# Editing a nanobody against a Spirosoma TonB C-terminal domain-containing protein

The target is a TonB C-terminal domain-containing protein from Spirosoma, possibly just one domain of it, and the binder is a 121-residue nanobody.

Target sequence: MLYHYSRLTFSQLYNSTMTPSQSNTGAINPVFPGGALALQRFVDQTKQPVSPPASETVFVEFVVNVDGSVSDYTVLKGAGMEADLEAVRIVSIMPEWTPGTIDGEPARFKFVLPIPFKD

Starting nanobody: QVQLQESGGGLEQPGGSLRLSCATSGVISNFVFLGWYRQAPGKQRELVATFIQRSQTMYADFVEGRFTISRDNAKNTVYLQMNGLRPEDTAVYYCHATEPDRGKITDTDYWGQGTQVTVSS

This is the structural model for those sequences.
């Protein structure tokens, strides 16, 4: 299967109007159900406390597939073992996304989600 | 329903080795997490090592390179090779697996019954 990889951070997806596909790539990013604010709310509501408390952000890479499913989770930057496992759990239970497209064709997108563990 | 069954625990001398096995009734490539926790008397259960999906592994700091997690997808079995055993490794070791439960708030967790590892002092 051919992949069209475009690496997105939470900030880039959250501010999609600030990083438009008008850079001549023809790419339209995947969309979480309800958009960037719903994604932020999902993370905040789903995240469970970790022990010991982490003070940094976990960066989880994953793929949004052409059917909107999420797979291929990897911790790119950790913040402690319990935080890392919790971040993967959050990503693993995501609902289906609206898939992204390249030149009008559904494509697989690689996405990096920062999940903060402050407090 | 996934069932997990550990084996390979026992009594060992400091510096010795044990290999734990966990046979699963499910296809292990489908798990989000698949690995090992331990619980010593008077302590909370703690992660030892786990796979994240197919290939990324994570080890607790106390492992210090002494343990290696591995698996055999054809046998639906995960292993923990434990070398350089110390008295503080004495605990019940539990196999743990998590399946994704798309569209729900939580994953589904499965636990084995545990296997005792005892390292003499």
């Amino acid at each position: 299967m051919l992949y069209h990889y475009s690496r997105l951070t939470f900030s880039q997806l959250y501010n999609s109007t600030m990083t438009p596909s008008q850079s001549n790539t023809g790419a339209i990013n995947p969309v979480f159900p309800g958009g960037a604010l719903a994604l932020q709310r999902f993370v905040d509501q789903t995240k469970q406390p970790v022990s010991p408390p982490a003070s940094e952000t976990v960066f989880v890479e994953f793929v949004v597939n052409v059917d909107g499913s999420v797979s291929d989770y990897t911790v790119l930057k950790g913040a402690g073992m319990e935080a890392d496992l919790e971040a993967v759990r959050i990503v693993s239970i995501m609902p289906e996304w609206t898939p992204g497209t390249i030149d009008g064709e559904p494509a697989r997108f690689k996405f990096v989600l920062p999940i903060p563990f402050k407090d | 329903q996934v069932q997990l069954q550990e084996s390979g625990g026992g009594l060992e001398q400091p510096g010795g080795s044990l290999r734990l096995s966990c046979a699963t009734s499910g296809v292990i490539s489908n798990f989000v997490f698949l690995g090992w926790y331990r619980q010593a008397p008077g302590k909370q259960r703690e992660l030892v090592a786990t796979f994240i999906q197919r290939s990324q592994t994570m080890y607790a700091d106390f492992v210090e390179g002494r343990f290696t997690i591995s698996r055999d997808n054809a046998k639906n079995t995960v292993y923990l090779q434990m070398n350089g055993l110390r008295p503080e490794d004495t605990a019940v070791y539990y196999c743990h697996a998590t399946e994704p439960d798309r569209g729900k708030i939580t994953d589904t967790d499965y636990w084995g019954q545990g296997t005792q590892v005892t390292v003499s002092s």

Every structure and binding outcome described here is computed, not measured. Residues are numbered sequentially along each chain, without an antibody numbering scheme.

The site centres on a helical face of the target, from Met81 to Ile93, and the neighbouring loop and strand from Asp72 to Val75. The nanobody's CDR1 lies against the helix, CDR2 spans helix, loop and strand, CDR3 meets Arg89, and framework residues cover Met81. Each trial edits the best design so far, called the parent sequence.

## Trial 1: Phe33→His

In our computational screen, Phe33→His is predicted to weaken binding. In the parent sequence, this CDR1 ring rests on the target's Leu85, Val88 and Arg89. Histidine is smaller and more polar, and probably suits that largely greasy surface less well, though the variant cannot be placed reliably enough to tell.

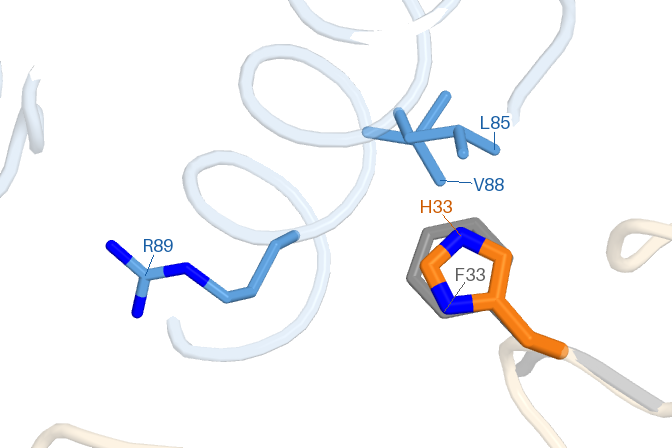
Phe33→His is overlaid on the parent's pose, with the old side chain gray, the new one orange, and target residues Leu85, Val88 and Arg89 blue. Only one of the repeated predictions is pictured each time, with dashes for its possible hydrogen bonds; the text counts only contacts that most of the models share.

## Trial 2: Arg54→Trp

One would expect the Arg54→Trp variant to bind more weakly than the parent sequence. Arg54, in CDR2, forms a salt bridge with the target's Asp72. Tryptophan offers bulk but no charge, so loss of that pairing is a likely cause. No dependable pose emerges for the variant.

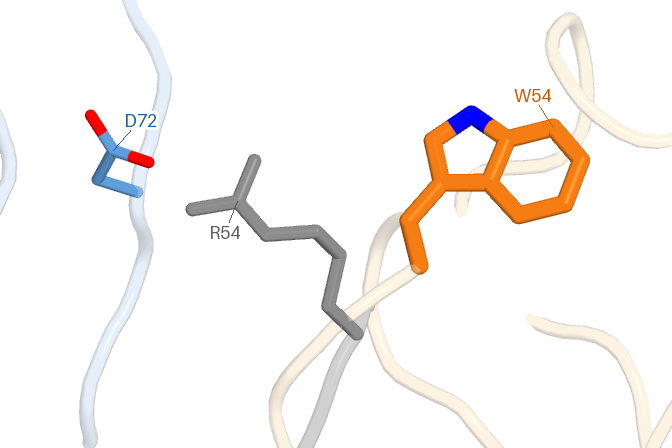
Arg54→Trp is shown beside the target's Asp72.

## Trial 3: Arg54→Glu

With Arg54→Glu introduced, the predicted affinity falls. The variant's placement is uncertain, but in the parent's geometry a carboxylate would face the target's Asp72, plausibly turning attraction into repulsion.

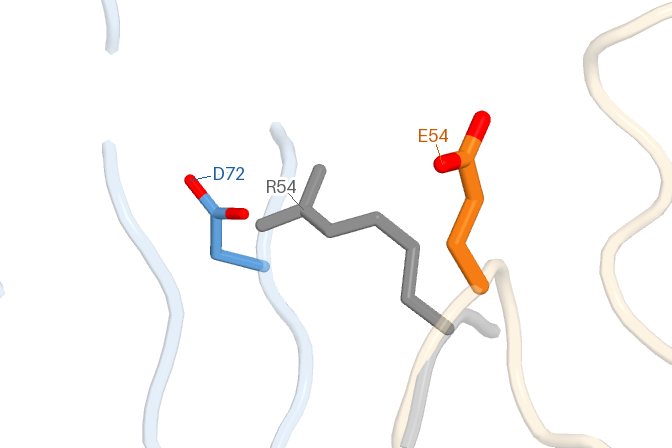
Arg54→Glu is shown with target residue Asp72.

## Trial 4: Ile52→Ser/Tyr59→Leu/Arg102→Phe/Ile105→Leu

Ile52→Ser/Tyr59→Leu/Arg102→Phe/Ile105→Leu is predicted to weaken binding. In the parent's CDR2, Ile52 sits against the target's Val88 and Tyr59 grazes Met81. In CDR3, Arg102 brushes the target's Met94, and the backbone of Ile105 hydrogen-bonds to Arg89. Serine could cost hydrophobic contact at position 52, but with four edits and no settled pose, the blame cannot be assigned.

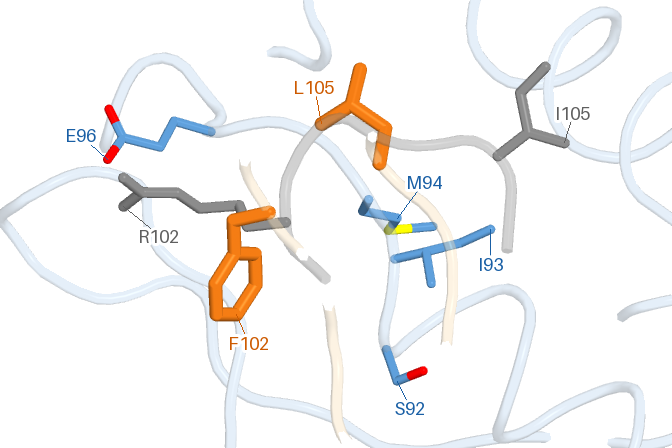
Ile105→Leu and Arg102→Phe are overlaid on the parent's pose near target residues Ser92, Ile93, Met94 and Glu96.

## Trial 5: Lys104→Arg

The Lys104→Arg variant is expected to bind less tightly than the parent sequence. This CDR3 lysine only skims the target's Ile93, and arginine preserves its charge. The variant has no convincing bound arrangement, and the contacts do not explain the loss.

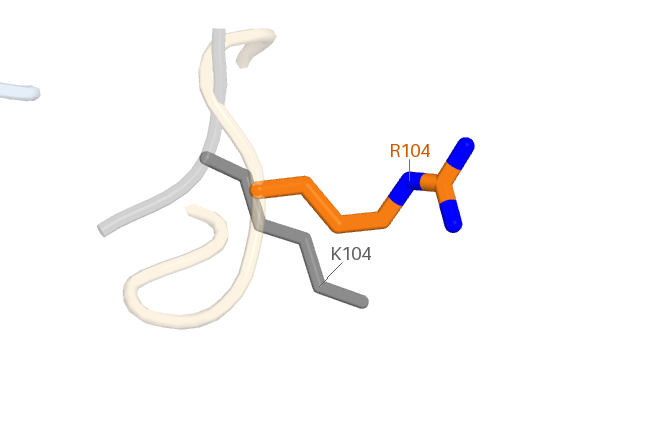
Lys104→Arg is shown with no target residue close enough to draw.

## Trial 6: Val32→Phe/Ile52→Val/Tyr59→Arg/Gly103→Phe

With Val32→Phe/Ile52→Val/Tyr59→Arg/Gly103→Phe introduced, the computed affinity drops. The parent's Val32 and Ile52 lie against the target's Ser92 and Val88, respectively, while Tyr59 just reaches Met81 and Gly103 just reaches Ile93. Two new rings might crowd the helix, and replacing glycine could restrict CDR3. Neither idea can be checked, since the edits come together and the pose is unresolved.

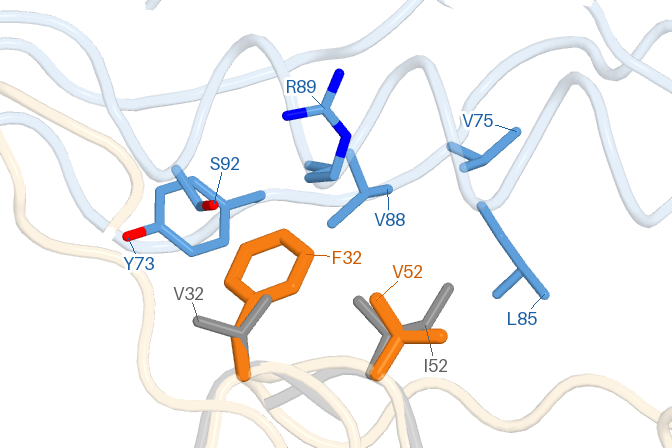
Ile52→Val and Val32→Phe are laid onto the parent's pose among target residues including Tyr73, Val88 and Ser92.

## Trial 7: Arg54→Asp

Our screen predicts that Arg54→Asp weakens binding. Again the salt bridge to the target's Asp72 cannot form, and the nanobody finds no reliable placement. An aromatic residue and both acids all do worse here, which suggests that the missing positive charge matters, beyond any repulsion.

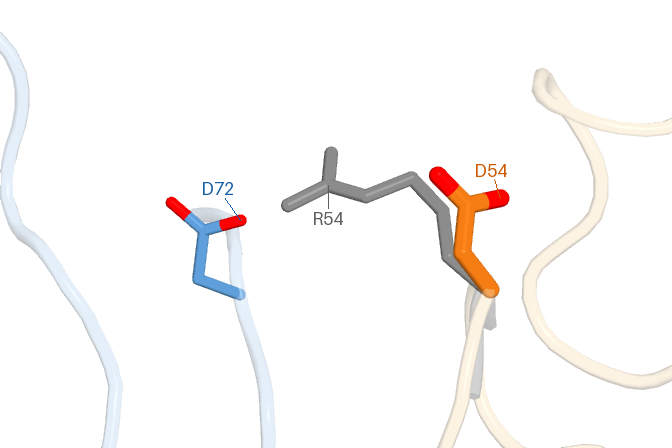
Arg54→Asp is shown next to the target's Asp72.

## Trial 8: Thr50→Glu

One would expect Thr50→Glu to loosen binding relative to the parent sequence. Thr50, in CDR2, makes only glancing contact with the target's Leu85. The variant's geometry is uncertain, but a longer, charged side chain beside that leucine would probably shed water without finding a polar partner.

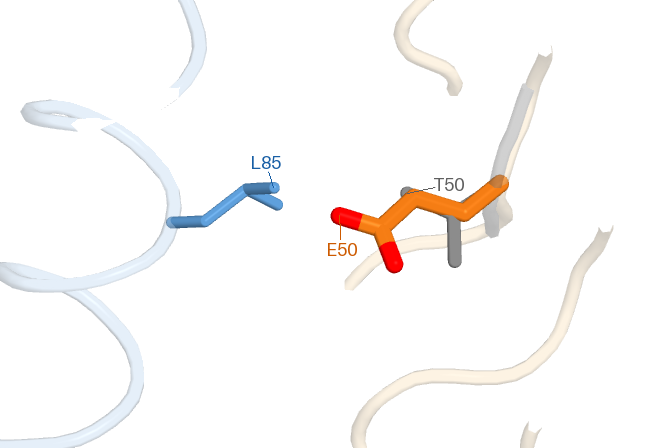
Thr50→Glu is overlaid on the parent's pose beside target residue Leu85.

## Trial 9: Val32→Ser

With Val32→Ser in place, the modelled affinity falls. Val32, in CDR1, leans on the target's Ser92. Two serines could in principle hydrogen-bond, but no trustworthy pose supports that, and valine's nonpolar bulk seems more useful. The starting design remains the parent sequence.

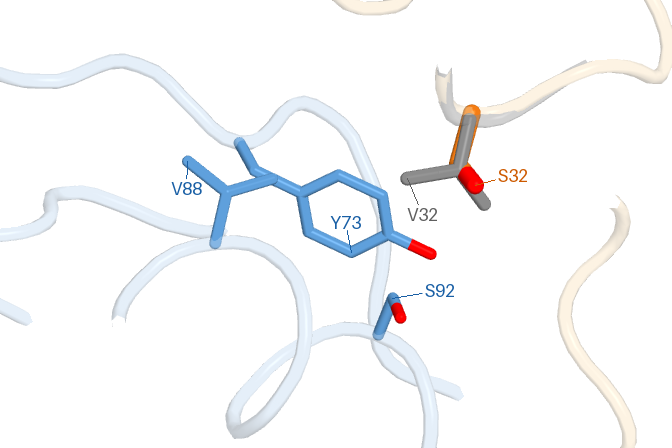
Val32→Ser is laid onto the parent's pose with target residues Tyr73, Val88 and Ser92.

## Trial 10: Ile105→Met

In our computational screen, Ile105→Met is predicted to strengthen binding greatly. This CDR3 position gives up its backbone hydrogen bond to the target's Arg89 and instead settles against Phe42 and Pro95. Methionine is unbranched, flexible and longer than isoleucine, which probably lets it reach this hydrophobic patch.

The interface shifts elsewhere too. The binder's Val32 gains contact with Tyr73, and its Arg102 lies along Ile93 and hydrogen-bonds to the backbone of Ser92, while framework Leu47 loses contact with Leu85. Some of the benefit may therefore come from reseating the loops. Met105 is carried forward.

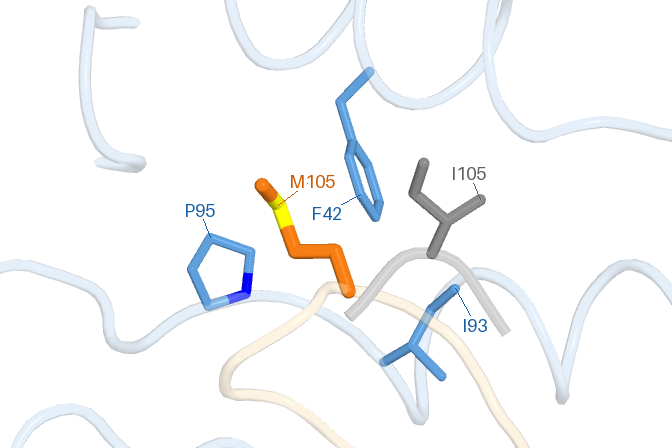
Ile105→Met is shown with target residues Phe42, Ile93 and Pro95.

## Trial 11: Pro100→Ser

One would expect the Pro100→Ser variant to bind far more weakly than the new parent sequence. Pro100, in CDR3, hardly meets the target's Ser92 and Ile93, whereas serine contacts Ser92 and hydrogen-bonds to its backbone. However, the binder's Val32 loses Tyr73, and its Arg102 loses a hydrogen bond to the backbone of Val70. The new polar interaction may draw the loop into a poorer arrangement, a reminder to judge a local gain against the whole interface.

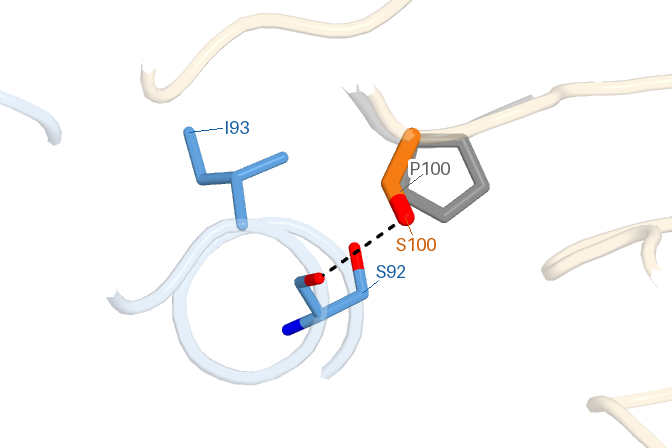
Pro100→Ser is shown beside the target's Ser92 and Ile93.

## Trial 12: Gln53→Phe

With Gln53→Phe introduced, the predicted affinity rises. Gln53, in CDR2, hydrogen-bonds to the backbone of the target's Asp72 and Tyr73 and rests against Tyr73. Phenylalanine forfeits those bonds but lies against both residues. Exposed hydrogen bonds compete with water, so covering this loop with a ring plausibly pays more. Phe53 joins Met105 in the parent sequence.

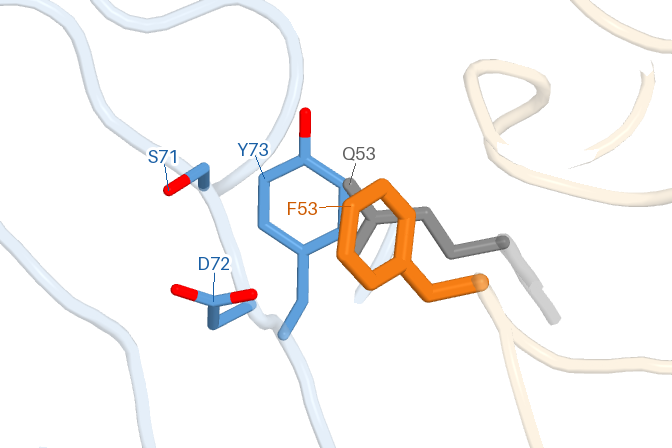
Gln53→Phe is shown with target residues Ser71, Asp72 and Tyr73.

## Trial 13: Phe33→Thr/Pro100→Ile/Arg102→Phe/Asp107→Ile

Phe33→Thr/Pro100→Ile/Arg102→Phe/Asp107→Ile is predicted to weaken binding severely. Pro100 makes little contact in the parent, but Phe33 covers the target's Leu85, Val88 and Arg89, and Asp107 now forms a salt bridge with Arg89. The binder's Arg102 lies on Ile93 and hydrogen-bonds to Tyr73 and the backbone of Val70 and Ser92. Removing a central ring and these polar groups together probably costs too much, although no clear pose emerges and no single edit can be blamed.

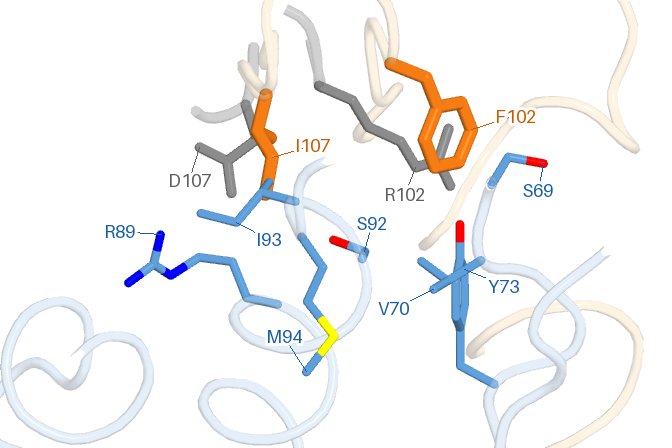
Arg102→Phe and Asp107→Ile are overlaid on the parent's pose near target residues including Val70, Tyr73, Arg89 and Ser92.

## Trial 14: Phe53→Asn/Met58→Asn/Arg102→Met/Met105→Ile

The Phe53→Asn/Met58→Asn/Arg102→Met/Met105→Ile variant is expected to bind much more weakly than the parent sequence. Small polar residues replace both the ring on the target's Asp72 and Tyr73 and the CDR2 methionine on Met81, Asp84 and Leu85. Position 102 loses its hydrogen-bonding side chain, and position 105 loses the methionine that reaches the target's Phe42 and Pro95. Trial 10 suggests that this reversal contributes, but the variant cannot be positioned with confidence and each edit's share is unknown.

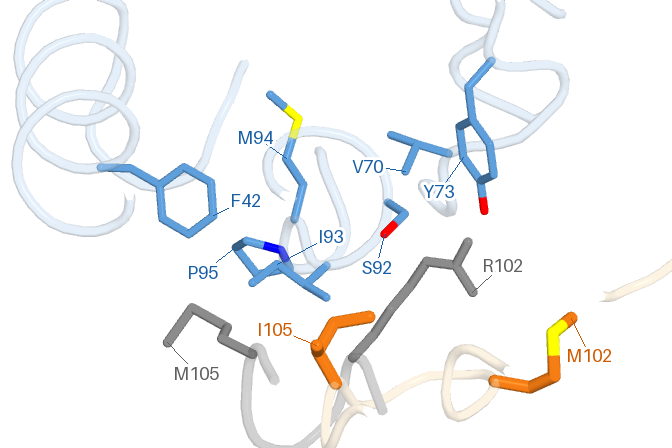
Arg102→Met and Met105→Ile are laid onto the parent's pose with target residues including Phe42, Tyr73, Ile93 and Pro95.

## Trial 15: Ser55→Thr/Thr98→Leu/Pro100→Ala/Asp107→Ser

With Ser55→Thr/Thr98→Leu/Pro100→Ala/Asp107→Ser introduced, the computed affinity rises. Position 55, in CDR2, has no lasting target contact before or after. In CDR3, Leu98 reaches the target's Arg89 where threonine had no steady partner, and Ala100 sits more fully against Ser92 than proline did. Ser107 gives up the salt bridge and only brushes Arg89 and Ile93.

Elsewhere in the binder, Ala60 regains contact with Met81, Phe33 leaves Arg89, and Arg102 loses its hydrogen bonds to Tyr73 and the Ser92 backbone. New nonpolar contact may outweigh the polar losses, but no edit can be credited alone. Proline is evidently dispensable at position 100 in this combination, so lost rigidity may not be the whole explanation for trial 11. All four edits are carried forward.

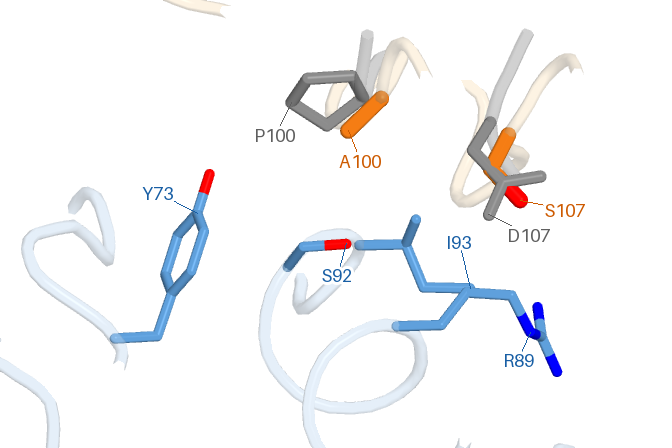
Asp107→Ser and Pro100→Ala are shown with target residues Tyr73, Arg89, Ser92 and Ile93.

## Trial 16: Phe53→Tyr

In our screen, Phe53→Tyr is predicted to leave binding about unchanged. Either ring lies against the target's Asp72 and Tyr73, and the hydroxyl apparently adds little. The parent sequence keeps Phe53.

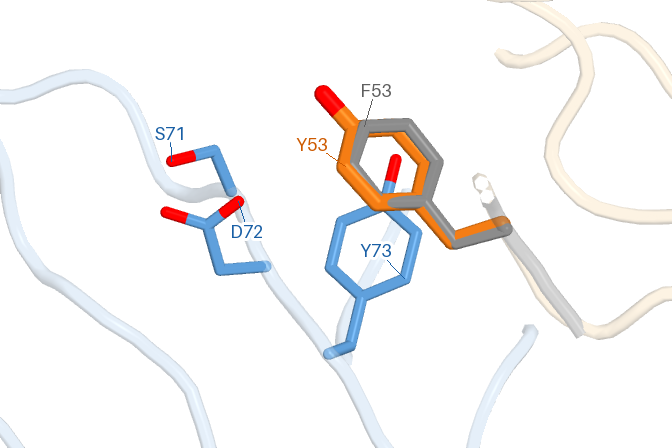
Phe53→Tyr is shown beside the target's Ser71, Asp72 and Tyr73.

## The final design and what the target wants

The best design comes from trial 15 and is predicted to bind far better than the starting nanobody, with a confidently modelled interface. It carries Gln53→Phe/Ser55→Thr/Thr98→Leu/Pro100→Ala/Ile105→Met/Asp107→Ser.

Final sequence: QVQLQESGGGLEQPGGSLRLSCATSGVISNFVFLGWYRQAPGKQRELVATFIFRTQTMYADFVEGRFTISRDNAKNTVYLQMNGLRPEDTAVYYCHALEADRGKMTSTDYWGQGTQVTVSS

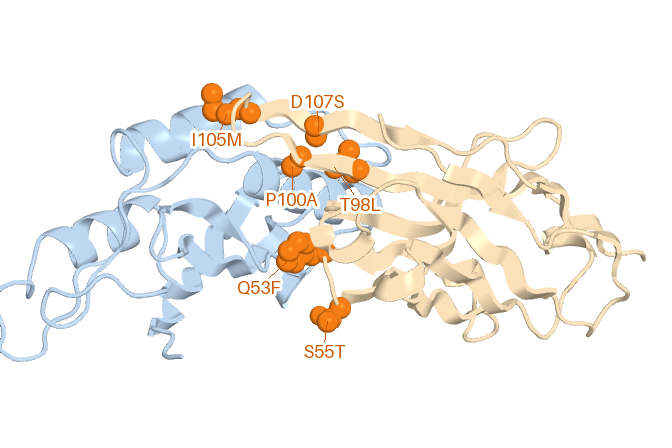
The final complex is shown with the target pale blue, the binder pale orange, and side chains that differ from the start as orange spheres.

The predictions favor broad nonpolar coverage of the target's helix. The binder's Phe33 and Ile52 cover Leu85 and Val88, while its Leu47, Met58 and Ala60 gather around Met81. Further along, binder Leu98 meets Arg89, Val32 and Ala100 meet Ser92, and Arg102 lies on Ile93. On the neighbouring strand, the binder's Gln56 supplies a hydrogen bond to the backbone of Val75.

The clearest individual preferences are for a long, flexible hydrophobic side chain at position 105, where methionine reaches the target's Phe42 and Pro95, and for phenylalanine or tyrosine at 53, against Asp72 and Tyr73. The predictions also favor keeping Lys104 and Arg54, although both are tested only in the starting design, and the Arg54 salt bridge is not among the final contacts. They disfavor serine at 32 or 100, histidine at 33, glutamate at 50, and an acid or tryptophan at 54. Overall, they favor well-fitted nonpolar contact at this site, even at the price of some hydrogen bonds.